Designing a minibinder against the oxoglutarate dehydrogenase inhibitor

The target was the bacterial oxoglutarate dehydrogenase inhibitor: MSDNNGTPEPQVETTSVFRADLLKEMESSTGTAPASTGAENLPAGSALLVVKRGPNAGARFLLDQPTTTAGRHPESDIFLDDVTVSRRHAEFRINEGEFEVVDVGSLNGTYVNREPRNAQVMQTGDEIQIGKFRLVFLAGPAE

The starting binder was: SDAFENYEFDEEDYELMRRLRRELTPEDIRKMAENYKRNAKQGFGAEDIEDEEDRRMFFVQRELFRQLGLIDQ

Predicted starting complex, target first:
């Protein structure tokens, strides 16, 4: 809102999908806790978003860039392909080791732990809802 | 202006409404309707939505909420 239409967009080269081999390691653990808590194996200073609802439940997105975009636009870093998600819906930002979700003018709002938020610093275990998607935030090791 | 009274729904819009009813839980629909009402009280409407696809969804969702009795219009 405060910016002109020239607001810088996040880099489209940011991948938000884990490699298959990493996901297999996190899921096929040695019999310890399920891979749902595998954030301890992430690079320091990164975090994980895990999809908890729908046929693609368990999909994981790595947060390791200053800004990671989420939306229905095909160029989004986190592509959430559902009509309940705005084309530019939210951004996940890393700032001085804190992870923040910021709603960027979405039609249906962004919810953290069932409460509508314009922006929220996230903690491990927080549930983020974007349209019909529910995601769980898991912080990795501190740097 | 009251863009709802001027908007004419086509068959694609009706298919989107059916899809929303089929795919969303009642809780999701209620949250979306409450978000709509909060935005409306702040004066936000279709004219504030720049993206055409999102604007279409605004009208489709508003009509769905009306049909379900979640908003007055």
């Amino acid at each position: 809102m405060s910016d002109n239409n020239g607001t810088p967009e996040p880099q489209v080269e940011t991948t938000s999908v884990f490699r298959a081999d990493l996901l297999k390691e996190m899921e096929s653990s040695t019999g310890t806790a399920p891979a749902s808590t595998g954030a301890e194996n992430l690079p320091a200073g990164s975090a994980l978003l895990v999809v908890k609802r729908g046929p693609n439940a368990g999909a994981r997105f790595l947060l390791d860039q200053p800004t990671t975009t989420a939306g229905r636009h095909p160029e989004s870093d986190i592509f959430l392909d559902d009509v309940t998600v705005s084309r530019r819906h939210a951004e996940f930002r890393i700032n001085e080791g804190e992870f923040e979700v910021v709603d960027v003018g979405s039609l249906n709002g962004t919810y953290v732990n069932r409460e509508p938020r314009n922006a929220q610093v996230m903690q491990t275990g927080d549930e983020i809802q974007i349209g019909k998607f529910r995601l769980v935030f898991l912080a990795g090791p501190a740097e | 202006s009251d863009a709802f009274e001027n908007y004419e729904f086509d068959e694609e819009d009706y298919e989107l409404m059916r899809r929303l009813r089929r795919e969303l839980t009642p809780e999701d629909i209620r949250k979306m309707a409450e978000n709509y009402k909060r935005n409306a009280k702040q004066g936000f409407g279709a004219e504030d939505i720049e993206d055409e696809e999102d604007r279409r969804m605004f009208f489709v969702q508003r009509e769905l909420f009306r049909q379900l009795g979640l908003i007055d219009q």

All structures and effects on binding described here were computed predictions, not measurements.

The first design changed binder leucine 20 to glutamate, aspartate 51 to serine and phenylalanine 58 to leucine, and was predicted to bind far more weakly than the starting binder, which remained the working design. Originally, Leu20 grazed target Val83 and Thr84, Asp51 formed a salt bridge with target Arg87, and Phe58 rested on target Leu107. The variant could not be placed reliably, and no single replacement could be blamed.

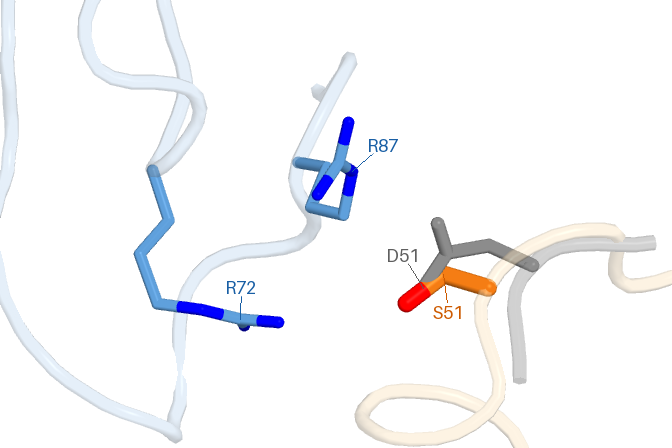
Aspartate 51 to serine near target Arg72 and Arg87, with the old side chain gray, the new one orange and target residues blue. Each close-up shows one of several predicted models, with close polar atoms joined by dashes; the discussion ignores those that don't recur across predictions.

Changing arginine 19 to phenylalanine greatly weakened the predicted interaction. Arg19 had skimmed target Asp82 and Val83. The ring settled against Val83, while binder Glu27 lost its salt bridge to target Arg114. A positive charge near the acidic Asp82 may have been worth more than added hydrophobic contact.

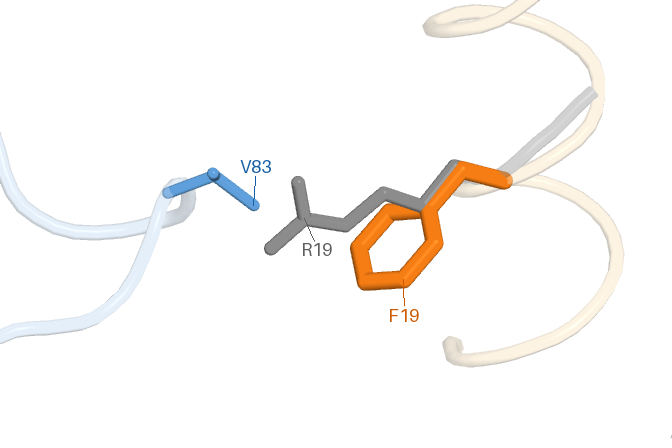
Arginine 19 to phenylalanine beside target Val83, with the old binder overlaid on the new pose.

A design with arginine 19 to glutamine, glutamate 27 to glutamine and glutamate 50 to glutamine bound worse than the working design, according to the prediction. Gln19 lay against target Val83, Gln27 gave up the bridge to target Arg114, and position 50 stayed out of steady contact. Binder Glu23 and Glu53 also lost salt bridges, so poorer charge pairing plausibly outweighed some new packing.

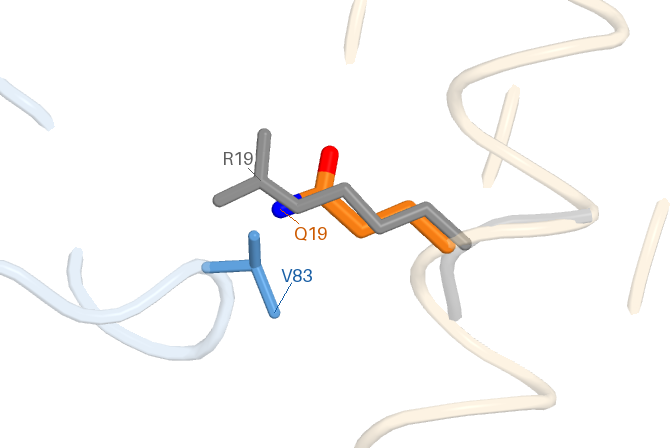
Arginine 19 to glutamine beside target Val83, with the old binder overlaid on the new pose.

Relative to the working design, aspartate 54 to arginine sharply weakened the modelled association. Asp54 had paired with target Arg72, touched target Ser86 and hydrogen-bonded to the backbone of target Arg87. No credible complex emerged, probably because a long, positive side chain was repelled where a short acid had fitted.

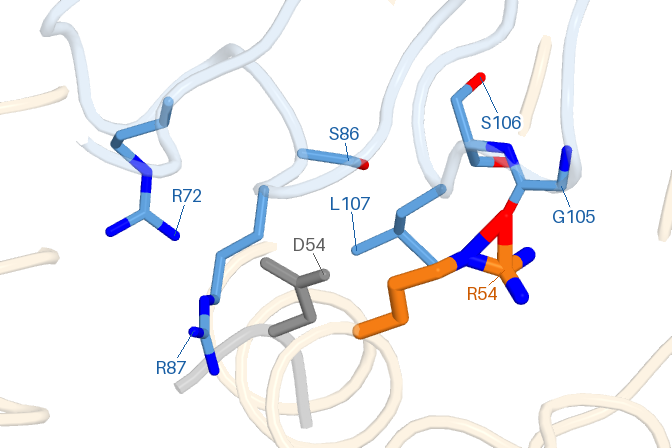
Aspartate 54 to arginine among target Arg72, Ser86, Arg87 and Leu107.

Leucine 16 to phenylalanine rendered the binder less sticky in the prediction. A glancing contact with target Val83 became fuller packing, and binder Leu20 also closed against that valine. These contacts did not explain the decline.

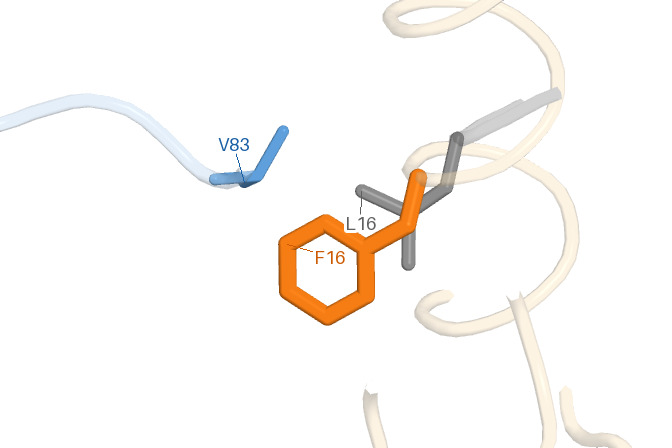
Leucine 16 to phenylalanine beside target Val83.

Together, isoleucine 49 to glutamate, glutamate 50 to leucine and aspartate 54 to tyrosine greatly weakened the computed interaction, leaving the binder's placement uncertain. Ile49 had only brushed target Leu107, and Glu50 had no lasting partner. Losing the Asp54 bridge to target Arg72 was therefore the likeliest cause, though it was not isolated here.

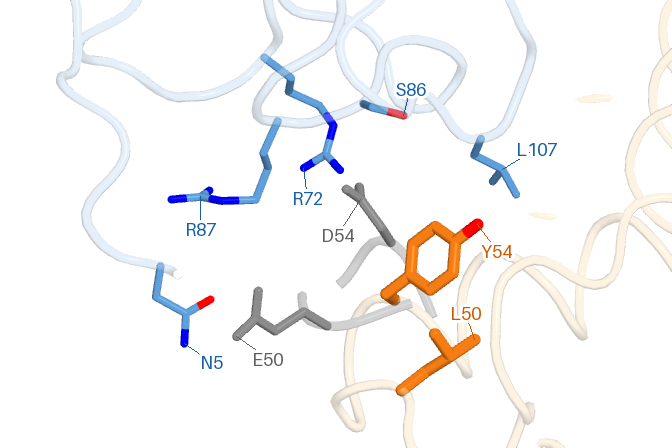
Aspartate 54 to tyrosine and glutamate 50 to leucine, overlaid on the earlier pose, with target Arg72, Ser86, Arg87 and Leu107.

The design combining aspartate 28 to leucine, glutamate 53 to aspartate and arginine 56 to tyrosine was predicted to bind better, and became the working design. Asp28 had formed salt bridges with target Arg53 and Arg134 and a hydrogen bond with target Gln129. Leu28 instead nestled against target Gly131 and Lys132. Binder Asp53 kept the bridge to target Arg87 but not Arg72, and position 56 had no steady partner before or after. Binder Met32 gained contact with target Thr84, while binder Glu23 and Glu27 lost their bridges. Nonpolar packing may have repaid the lost charge pairs, but the credit belonged to the whole set.

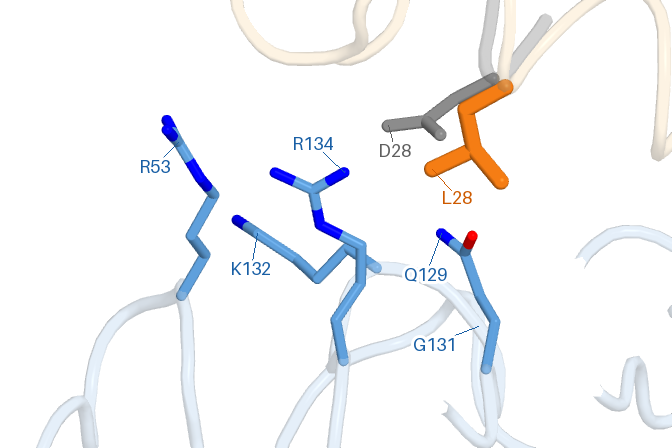
Aspartate 28 to leucine among target Arg53, Gln129, Gly131, Lys132 and Arg134.

Against this new working design, arginine 19 to methionine, arginine 38 to lysine and phenylalanine 58 to isoleucine severely weakened the predicted association. Arg19 had grazed target Val83, Arg38 had hydrogen-bonded to target Tyr111 and leaned on target Pro116, and Phe58 had covered target Leu107. Shorter side chains may have failed to reach, but there was no dependable structure to show it.

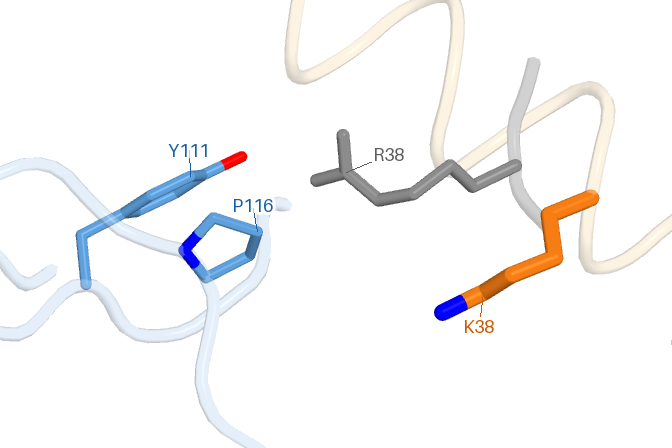
Arginine 38 to lysine near target Tyr111 and Pro116.

Glutamate 23 to leucine, leucine 28 to phenylalanine and lysine 31 to histidine made the modelled binder far less sticky, with no convincing docked arrangement. Glu23 had lacked a steady partner, but Leu28 had met target Gly131 and Lys132, and Lys31 had made a backbone hydrogen bond with target Tyr111 and a hydrogen bond with target Gln129. Rigid rings may have fitted poorly along this helix.

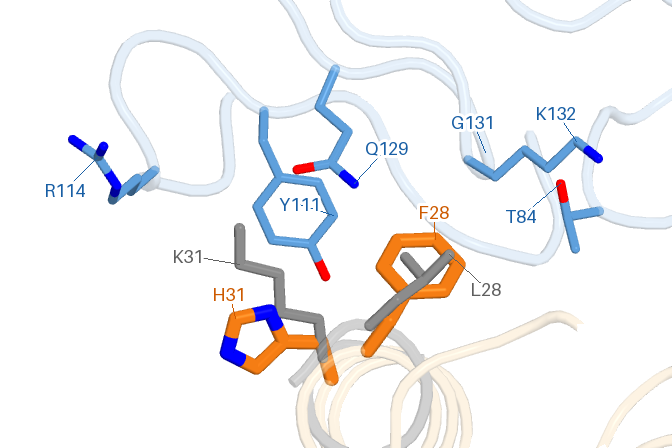
Leucine 28 to phenylalanine and lysine 31 to histidine near target Tyr111, Gln129, Gly131 and Lys132.

Leucine 24 to asparagine strengthened the predicted interaction and was carried forward. In a binder loop, Leu24 had lain against target Thr84 and Lys132. Asn24 hydrogen-bonded to that lysine, and binder Glu27 regained its bridge to target Arg114. A small amide apparently suited this polar neighborhood better than a hydrocarbon.

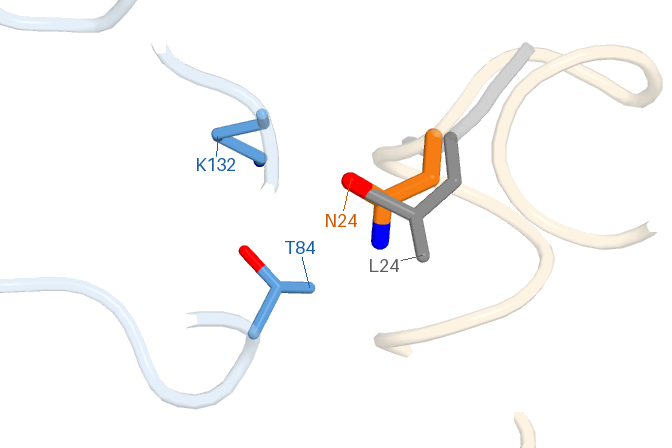
Leucine 24 to asparagine beside target Thr84 and Lys132.

With threonine 25 to isoleucine, aspartate 51 to histidine and aspartate 54 to tyrosine, the binder was predicted to bind far worse and found no reliable position. Thr25 had made no persistent contact, whereas Asp51 and Asp54 had paired with target Arg87 and Arg72, respectively. Removing both acids probably left that basic patch poorly matched.

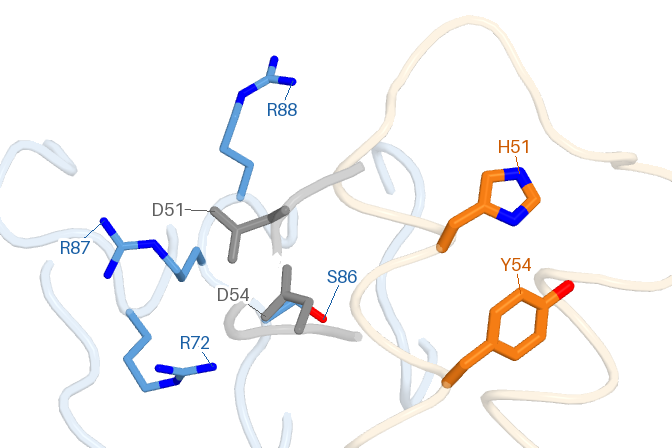
Aspartate 54 to tyrosine and aspartate 51 to histidine, overlaid on the earlier pose, near target Arg72, Ser86 and Arg87.

Compared with the working design, leucine 28 to phenylalanine, asparagine 35 to glutamine and isoleucine 49 to methionine greatly weakened the computed association. Phe28 added contact with target Thr84, and Met49 sat more fully on target Leu107. Gln35 touched target Asn108 and Gly109 but lacked the hydrogen bond from Asn35 to the Leu107 backbone. Binder Asn24 and Glu27 also lost their partners, suggesting that extra bulk could not replace well-placed polar bonds.

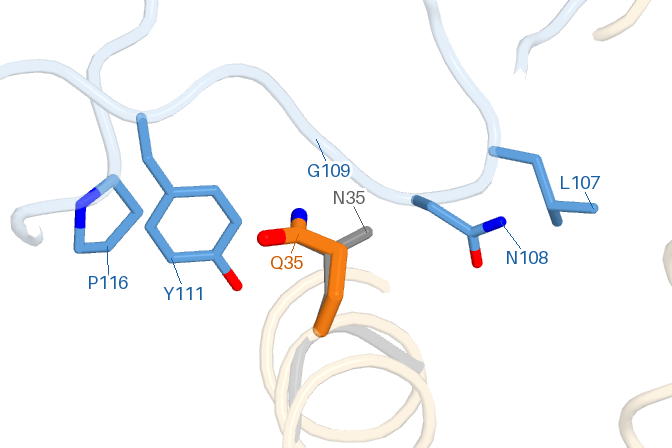
Asparagine 35 to glutamine near target Leu107, Asn108 and Gly109.

Methionine 32 to histidine, isoleucine 49 to serine and aspartate 53 to arginine left the binder far less sticky in the prediction, without a trustworthy complex. Met32 had contacted target Thr84 and Asn108, Ile49 had skimmed target Leu107, and Asp53 had paired with target Arg87. Setting arginine against arginine was one plausible cause.

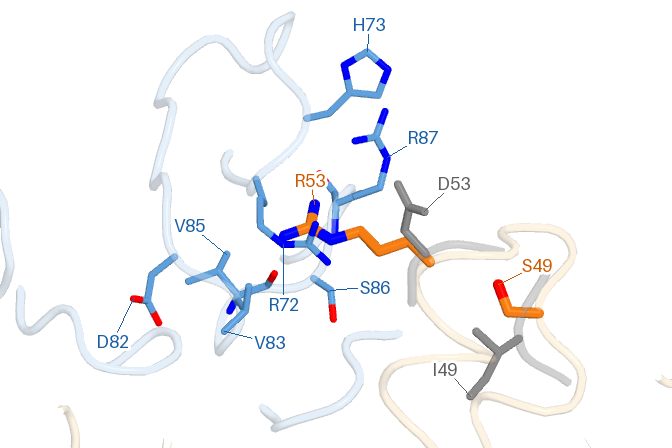
Aspartate 53 to arginine and isoleucine 49 to serine, overlaid on the earlier pose, with target Arg72, Val83 and Arg87.

The combination of glutamate 23 to lysine, leucine 28 to phenylalanine and methionine 32 to leucine sharply weakened the modelled interaction and left the geometry unresolved. Glu23 had sat near target Asp82 and made a backbone hydrogen bond with target Lys132. Reversing its charge might have eased one repulsion while creating another, and the other replacements may have disturbed packing around target Gly131 and Thr84.

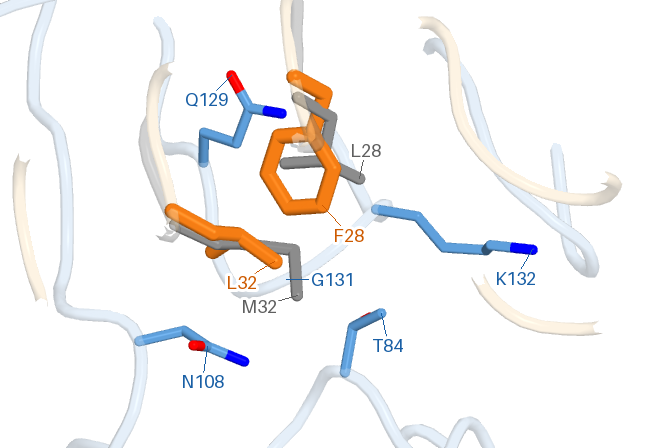
Leucine 28 to phenylalanine and methionine 32 to leucine, overlaid on the earlier pose, near target Thr84, Asn108, Gly131 and Lys132.

A design with phenylalanine 9 to proline and methionine 32 to phenylalanine bound better according to the prediction, and became the working design. Loop position 9 made no steady target contact in either form. Phe32 kept methionine's contacts with target Thr84 and Asn108 and reached target Gly131, which binder Leu28 released. Binder Glu23 regained its bridge to target Lys132, while binder Asn24 and Glu27 lost their polar links. The ring may have filled the site better, although a contribution from proline could not be excluded.

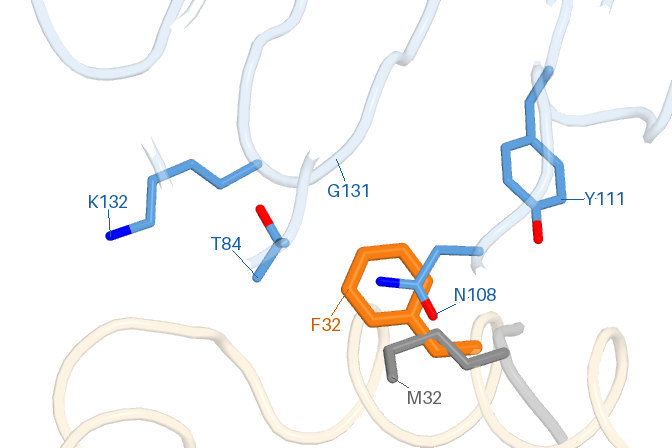
Methionine 32 to phenylalanine among target Thr84, Asn108 and Gly131.

Relative to that working design, leucine 28 to arginine weakened the predicted association. Leu28 had rested on target Gln129 and Lys132, whereas Arg28 kept only the lysine contact. Lost packing and neighboring positive charges were both reasonable explanations.

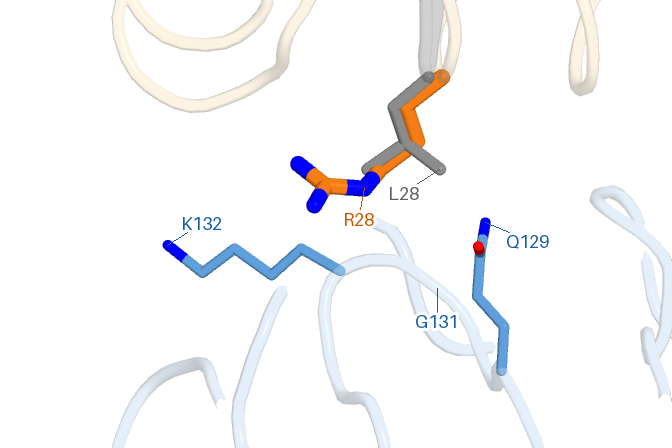
Leucine 28 to arginine near target Gln129, Gly131 and Lys132.

Glutamate 23 to leucine with leucine 28 to glutamine made the modelled binder far less sticky, and its location on the target became doubtful. The pair removed both the acid bridging to target Lys132 and the leucine lying against target Gln129 and Lys132, which probably loosened this part of the interface.

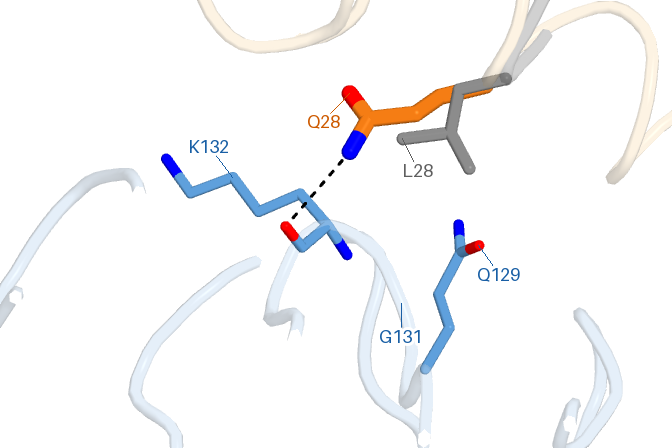
Leucine 28 to glutamine near target Gln129, Gly131 and Lys132.

The best design overall carried Pro9, Asn24, Leu28, Phe32, Asp53 and Tyr56. It was predicted to bind far better than the starting binder, with a confidently modelled interface.

Its sequence was: SDAFENYEPDEEDYELMRRLRRENTPELIRKFAENYKRNAKQGFGAEDIEDEDDRYMFFVQRELFRQLGLIDQ

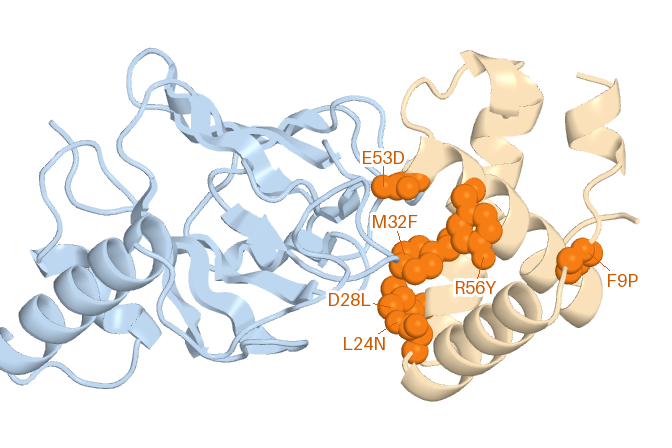
The whole final complex, with the target pale blue, the binder pale orange and the replaced side chains as orange spheres.

The predictions favored short acids at binder positions 51, 53 and 54, facing the patch formed by target Arg72 and Arg87, with the clearest evidence for Asp54. They also favored leucine at 28 against target Gln129 and Lys132, and phenylalanine at 32 against target Thr84, Asn108 and Gly131, although each arrived with other replacements. Asparagine was preferred to leucine at 24, even though its hydrogen bond did not persist.

Retained binder residues, none tested alone, completed the modelled interface. Glu23 paired with target Lys132, and the amides Asn35 and Gln61 hydrogen-bonded to the target's Leu107 backbone and Asn108, respectively. The long chains of Lys31 and Arg38 lay on target Tyr111 and Pro116, and hydrophobic Met57 and Phe58 covered target Val83 and Leu107.

The predictions disfavored arginine at binder positions 28 and 54, and phenylalanine at 16 and 19 despite its added contact. Designs with phenylalanine at 28 or tyrosine at 54 also fared consistently badly, though those replacements were tried only in combinations.